The target is cold shock-like protein CspA: MTTGVVKWFNLQKGYGFIQRSDKPNNDVFVHISALQEAGIHILNEGDKVSFDLSESKGKISATNLKLLNN

The starting nanobody, numbered sequentially along its chain: QVQLVESGGGLVQTGDSLRLSCAASGRTFSIEWMGWFRQAPGKERELVAAINSDGDYAYYADFAKGRFTISRDNAKNMLYLRMSSLKPEDTAVYYCAASEDFYGYDDDEDYKYWGQGTQVTVSS

In silico complex, binder last:
Amino acid sequence: MTTGVVKWFNLQKGYGFIQRSDKPNNDVFVHISALQEAGIHILNEGDKVSFDLSESKGKISATNLKLLNN
Amino acid sequence: QVQLVESGGGLVQTGDSLRLSCAASGRTFSIEWMGWFRQAPGKERELVAAINSDGDYAYYADFAKGRFTISRDNAKNMLYLRMSSLKPEDTAVYYCAASEDFYGYDDDEDYKYWGQGTQVTVSS
Repeated sequence: MTTGVVKWFNLQKGYGFIQRSDKPNNDVFVHISALQEAGIHILNEGDKVSFDLSESKGKISATNLKLLNN
Repeated sequence: QVQLVESGGGLVQTGDSLRLSCAASGRTFSIEWMGWFRQAPGKERELVAAINSDGDYAYYADFAKGRFTISRDNAKNMLYLRMSSLKPEDTAVYYCAASEDFYGYDDDEDYKYWGQGTQVTVSS
């Protein structure tokens, strides 16, 4: 489990990127399916999230998303 | 079918700036990512930067952050790479590439279309 700040997300395109707290120079990809599984409608730039790193289809992506309040 | 043609390479000195251009033609509407890759002699081809179809998100390799800027002009079907503070280790053949896959931003195996490359040589 790691945390980060949403850098960019686009609903029409169905993906976005999260700046990782542990590797701030390495954005992690997030697909809209991860939002749907978490019951999250949208991510906005600056939203704080927690997530797991999953390797699938040869790519590392964010899964098990949770919006962090405060 | 997409065709990509790079230009703007050359010999420059350490500390110089250089702008590479890539002209895209053909059926470009299906492209989600355009990127610049480079390959130095004896090394594997590596991502420099990629930009999505709208141009509103760009992904950079660590060595490129703060020195290189990727941009695109969709009206002209052009992709650019502005390189500043060039170092001898930036010497490589630079390739323009395009991918139809939204996962295909950072891995050369996901890029379907490639230019022939333009040489950049940075002398000390």

All structures and binding outcomes here are computed predictions, with no affinity measurements behind them.

## Step 1: Y105N

What happens when the nanobody's Tyr105, in CDR3, becomes asparagine?

Result: Computed binding goes down. Tyr105 lies against Phe17 and Phe29 on the target's strands, whereas Asn105 makes no lasting contact. The binder's Tyr103 also loses its backbone hydrogen bond to target Lys59, and Asp106 its salt bridge to the same lysine. A small amide is probably a poor cover for this aromatic surface.

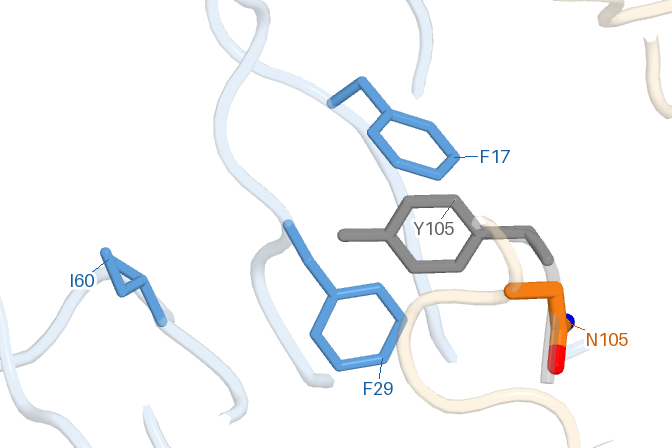
Y105N near target Phe17, Phe29 and Ile60, with the old side chain gray, the new one orange and target residues blue. Dashes in these pictures mark polar contacts in a single prediction; the description keeps to bonds found in a majority of the models.

## Step 2: N52Y

How does tyrosine fare in place of Asn52 in CDR2?

Result: Predicted affinity falls sharply. Asn52 only grazes the target's Trp8, Lys13 and Tyr15, and with tyrosine there the model finds no reliable pose. The light contact may hide a space too tight for a ring.

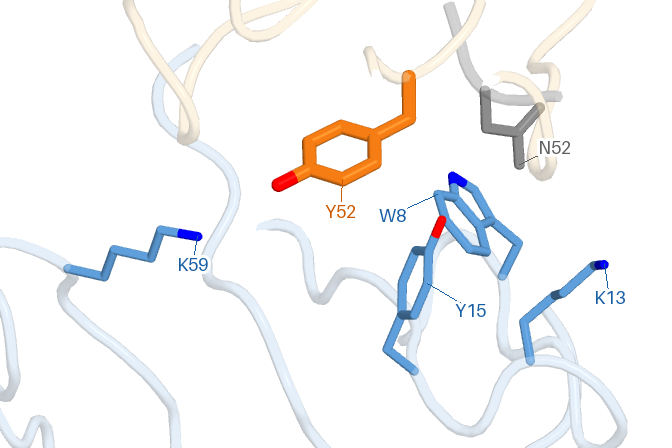
N52Y with target Trp8, Lys13, Tyr15 and Lys59.

## Step 3: Y105E

What does glutamate do at CDR3 position 105?

Result: The variant is far less likely to bind, by the model, and cannot be placed with confidence. The substitution removes the ring that meets target Phe17 and Phe29, and a charge is presumably costly to bury against them.

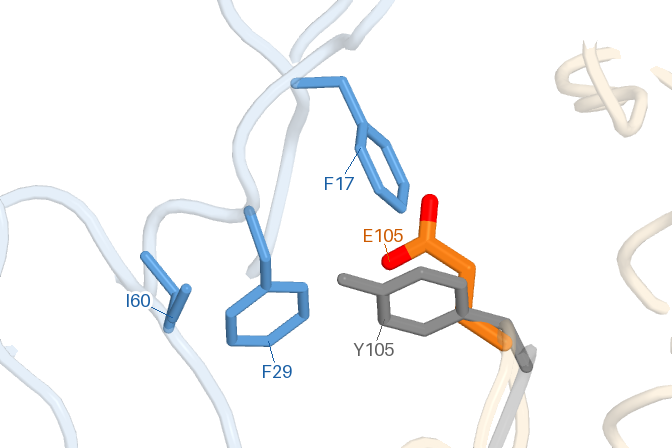
Y105E laid onto the earlier design's pose, beside target Phe17, Phe29 and Ile60.

## Step 4: N52R and Y57W

What follows from pairing N52R with Y57W in CDR2?

Result: The pair is expected to hurt badly, and no dependable pose emerges. Tyr57 rests on target Trp8 and Phe17 and hydrogen bonds to Asp27; tryptophan stays aromatic but lacks the hydroxyl. Arginine could crowd position 52, as tyrosine may have, and brings positive charge near target Lys13. Either substitution could be responsible.

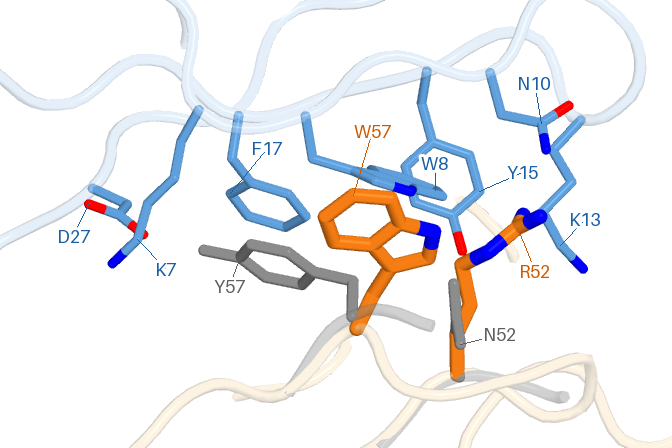
Y57W and N52R laid onto the earlier design's pose, among target residues including Trp8, Lys13, Tyr15, Phe17 and Asp27.

## Step 5: Y103R and D110A

How do Y103R and D110A act together in CDR3?

Result: Computed binding hardly moves, so the starting design remains the incumbent. Arg103 keeps the tyrosine's contact with target Phe29 and its backbone hydrogen bond to Lys59, though it does not pack against that lysine. Ala110 gives up the salt bridge to Lys59, while framework Lys65 gains packing against target Asn25. The lost contacts may be dispensable, or the effects may cancel.

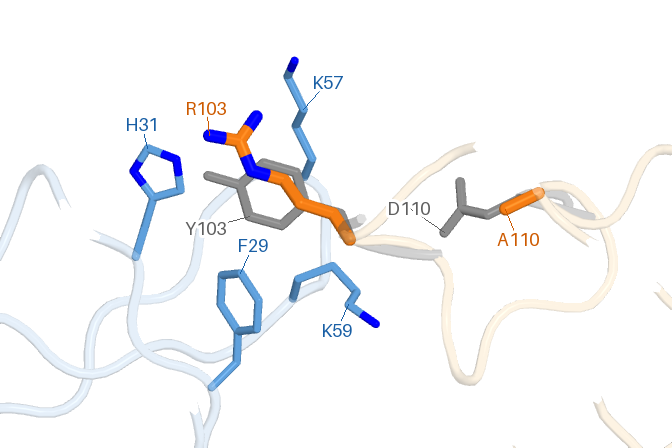
Y103R and D110A with target Phe29, His31, Lys57 and Lys59.

## Step 6: D54Y and F102S

What comes of D54Y in CDR2 combined with F102S in CDR3?

Result: Predicted affinity drops steeply, and the model settles on no trustworthy pose. Asp54 touches target Lys13 and forms a salt bridge with it, while Phe102 sits against Tyr15, Phe29 and His31. Losing the charge, the hydrophobic bulk or both could explain the drop.

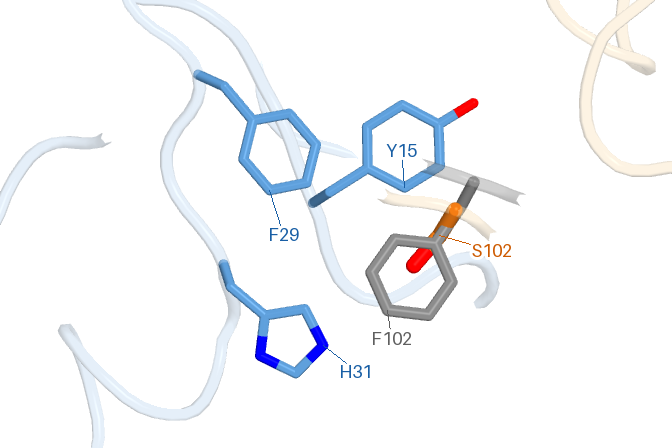
F102S beside target Tyr15, Phe29 and His31.

## Step 7: D56M and G104A

What is the effect of D56M in CDR2 together with G104A in CDR3?

Result: Computed binding goes up, and this variant becomes the incumbent. Met56 lies against target Trp8 as the aspartate did, but a nonpolar chain plausibly suits the indole better. Ala104 makes a backbone hydrogen bond to target Lys59, where glycine had no steady contact, perhaps because alanine stiffens the loop.

Elsewhere, the binder's Asn52 gains a hydrogen bond to Tyr15, Asp107 comes against Lys59, and Asp54 loses its packing and salt bridge with Lys13. Neither substitution can be credited alone.

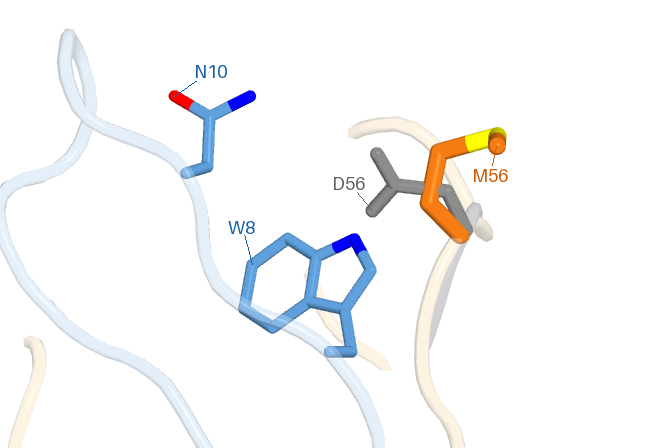
D56M with target Trp8 and Asn10.

## Step 8: M56Y and D107Y

How does the incumbent respond to tyrosines at both 56 in CDR2 and 107 in CDR3?

Result: Predicted affinity falls, so Met56 and Asp107 stay. They pack against target Trp8 and Lys59 respectively, and the tyrosines merely brush those partners. The rigid rings may fit less well, though their separate effects are unknown.

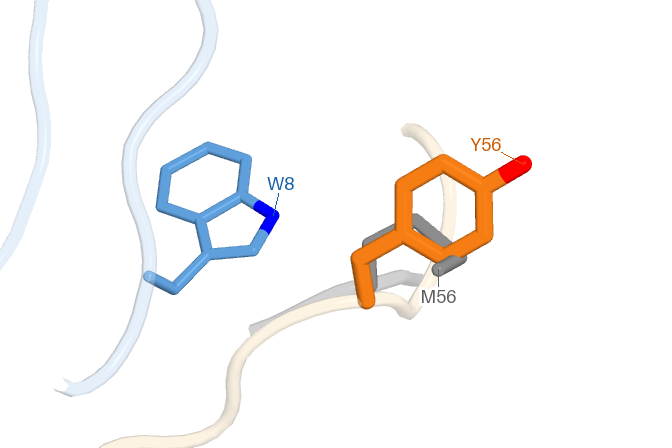
M56Y beside target Trp8.

## Step 9: F102I

What happens when Phe102 in CDR3 becomes isoleucine?

Result: The design is more likely to bind, by the model, and Ile102 joins the incumbent. It keeps the packing against target Tyr15 and Phe29 and loses that against His31. The contacts do not explain the gain, but they suggest that a branched hydrophobe can serve here in place of a ring.

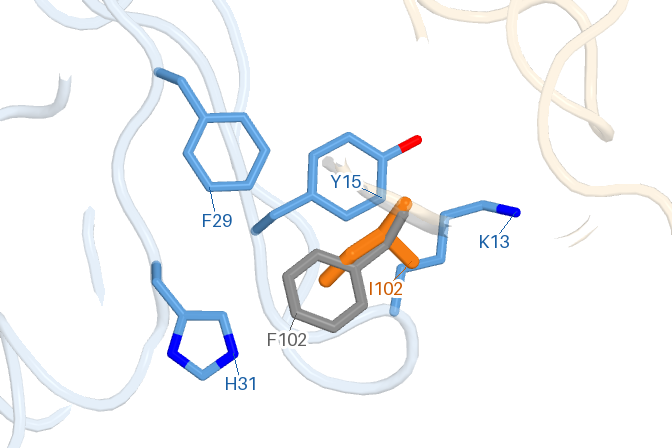
F102I with target Lys13, Tyr15, Phe29 and His31.

## Step 10: D110Y

What does tyrosine do in place of Asp110 in CDR3?

Result: The substitution is expected to help and is carried forward. The salt bridge to target Lys59 gives way to packing against that lysine and a hydrogen bond to the backbone of Lys57, in a target loop. The binder's Tyr105 now meets Lys59 too. Rings lying along the lysine's hydrocarbon stem may be worth more than an exposed charge pair.

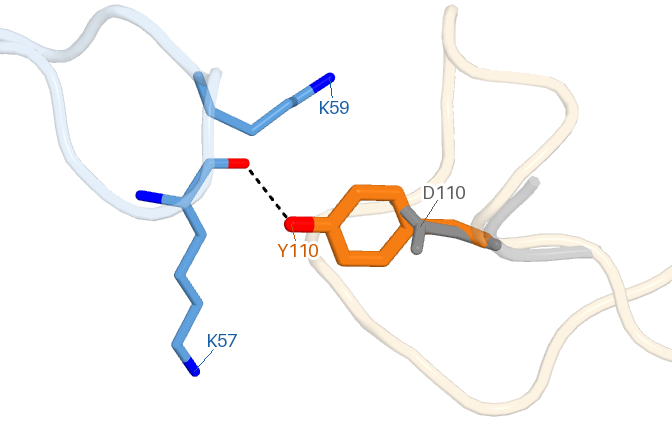
D110Y with target Lys57 and Lys59.

## Step 11: Y105P

How does proline fare at position 105 in CDR3?

Result: Computed binding goes down a long way, and the substitution is dropped. Pro105 still reaches target Phe17 but loses Phe29 and Lys59, and the binder's Tyr110 also stops packing against Lys59. Proline is probably too short to span the site and may bend the loop.

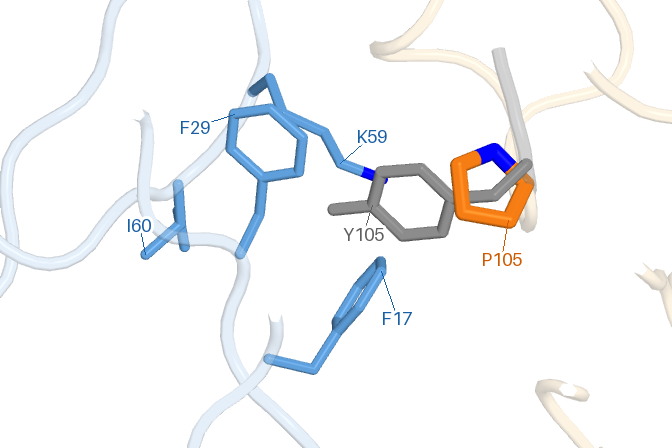
Y105P with target Phe17, Phe29, Lys59 and Ile60.

## Step 12: Y110S

What changes when Tyr110 in CDR3 becomes serine?

Result: Predicted affinity falls, so tyrosine stays. Ser110 makes no hydrogen bond to the backbone of target Lys57 and only skims Lys59, while the binder's Tyr105 loses its own packing on Lys59. A hydroxyl apparently needs the ring's reach and surface to be useful here.

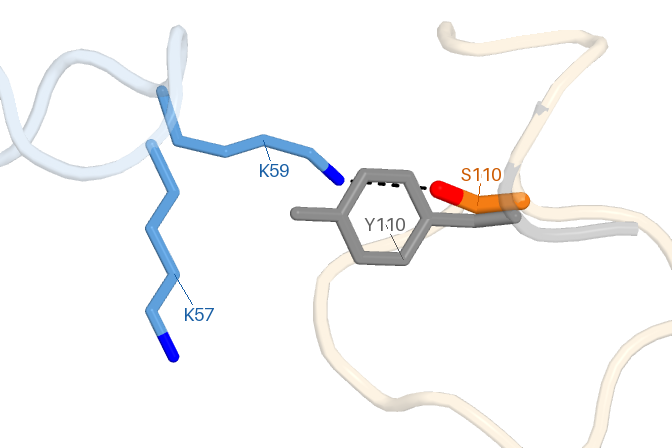
Y110S with target Lys57 and Lys59.

## Step 13: Y105L

What is the effect of leucine at CDR3 position 105?

Result: This substitution is expected to hurt greatly, leaving the incumbent in place. Leu105 keeps target Phe17 but misses Phe29 and Lys59. The binder's Tyr59 slips off Phe17, although Asp54 regains packing against target Lys13. Hydrophobicity alone seems insufficient: all the replacements tried here lack tyrosine's broad, flat ring.

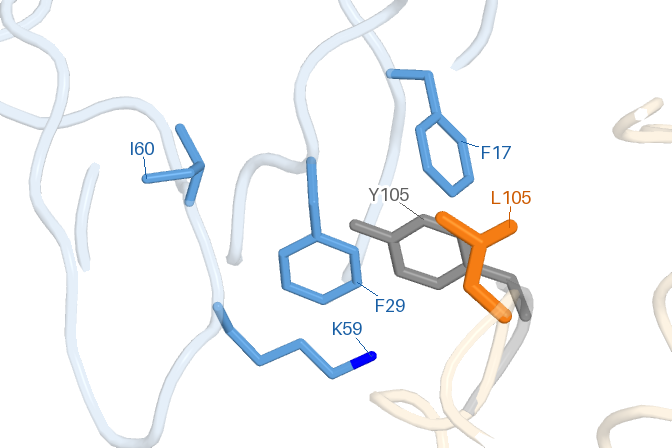
Y105L with target Phe17, Phe29, Lys59 and Ile60.

## Step 14: Y103H

What happens when Tyr103 in CDR3 becomes histidine?

Result: Predicted affinity is about level, and the incumbent keeps tyrosine. His103 preserves both the packing against target Phe29 and the backbone hydrogen bond to Lys59, and framework Lys65 gains packing against Asn25. As with arginine, the tolerance may arise because the hydrogen bond needs no particular side chain.

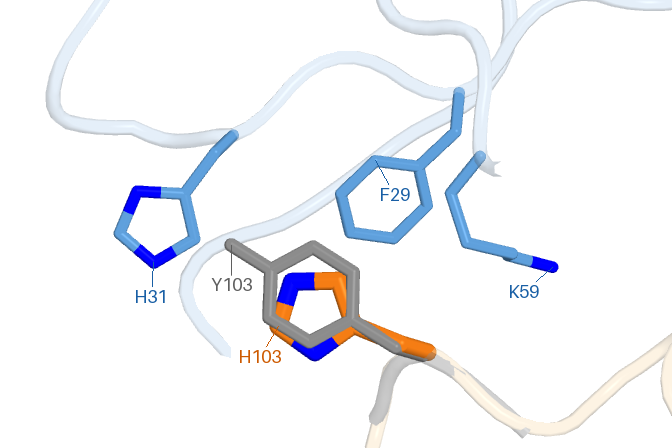
Y103H with target Phe29, His31 and Lys59.

## Step 15: Y59W

How does tryptophan compare with the binder's Tyr59 in CDR2?

Result: By the model, binding is about as likely as before, so Tyr59 remains. Trp59 still rests on target Phe17 and also reaches Asp27. Either ring seems adequate, and the added contact brings no evident benefit.

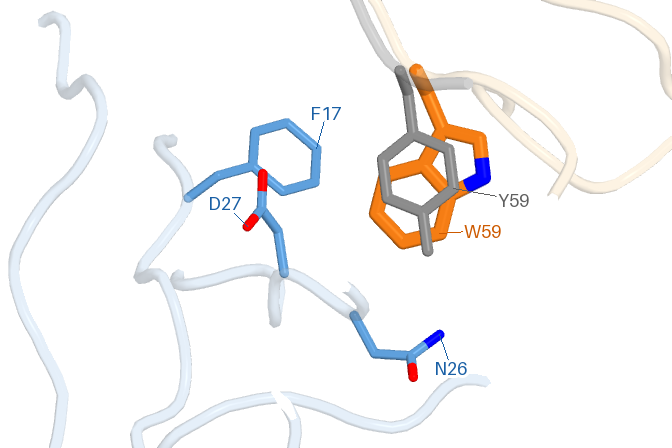
Y59W with target Phe17, Asn26 and Asp27.

## Step 16: D106T

What follows when Asp106 in CDR3 becomes threonine?

Result: Computed binding goes down sharply, and aspartate is retained. The salt bridge to target Lys59 disappears, and Thr106 finds no stable partner. The binder's Tyr59 also loses Phe17, Tyr105 loses Lys59, and Lys65 loses its hydrogen bond to the backbone of Asn25. Such scattered losses suggest that this charge pair helps position the whole nanobody.

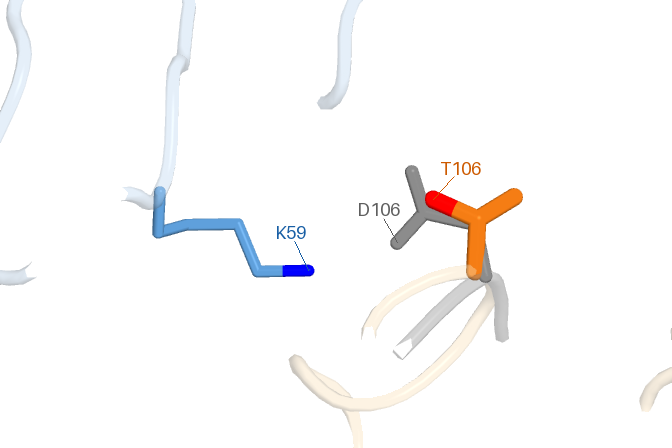
D106T beside target Lys59.

## The final design

The best design overall carries D56M, F102I, G104A and D110Y. It is far more likely to bind than the start, by the model, and its interface is predicted with confidence.

Its sequence: QVQLVESGGGLVQTGDSLRLSCAASGRTFSIEWMGWFRQAPGKERELVAAINSDGMYAYYADFAKGRFTISRDNAKNMLYLRMSSLKPEDTAVYYCAASEDIYAYDDDEYYKYWGQGTQVTVSS

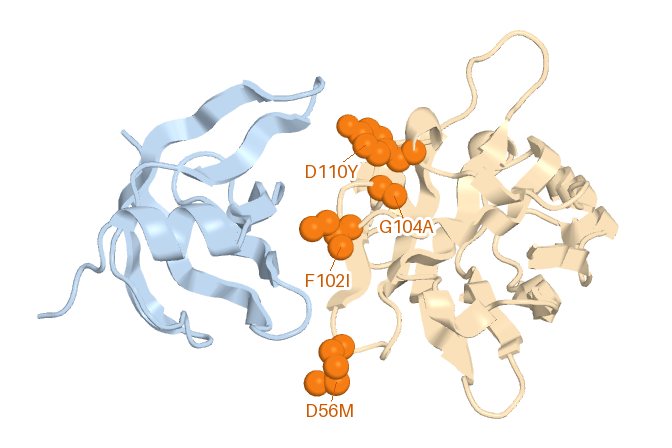
The final complex, with the target pale blue, the binder pale orange and side chains that differ from the start as orange spheres.

## What does CspA want from a binder?

The predictions favor covering the target's aromatic strand residues, Trp8, Tyr15, Phe17 and Phe29, with well-fitting hydrophobic side chains. Binder Tyr105 is central, spanning Phe17, Phe29 and Lys59. Isoleucine is preferred to phenylalanine at 102, and Met56, against Trp8, is favored as a pair with Ala104. Trp33 and Tyr57 complete the cover, though neither is tested alone. Position 59 accepts tyrosine or tryptophan, and 103 accepts tyrosine, histidine or, alongside D110A, arginine.

Around target Lys59, the model favors a charge at binder position 106 and a ring at 110: aspartate for the salt bridge, and tyrosine for packing and for reaching the Lys57 backbone. Near target Lys13 and Tyr15, the best design keeps polar Glu32, Asn52 and Ser53.

The predictions argue against replacing Tyr105 with a polar, charged or aliphatic residue, removing the charge at 106, shrinking Tyr110 or putting bulk at 52. They also disfavor D54Y with F102S, and M56Y with D107Y, without showing which member of each pair is responsible.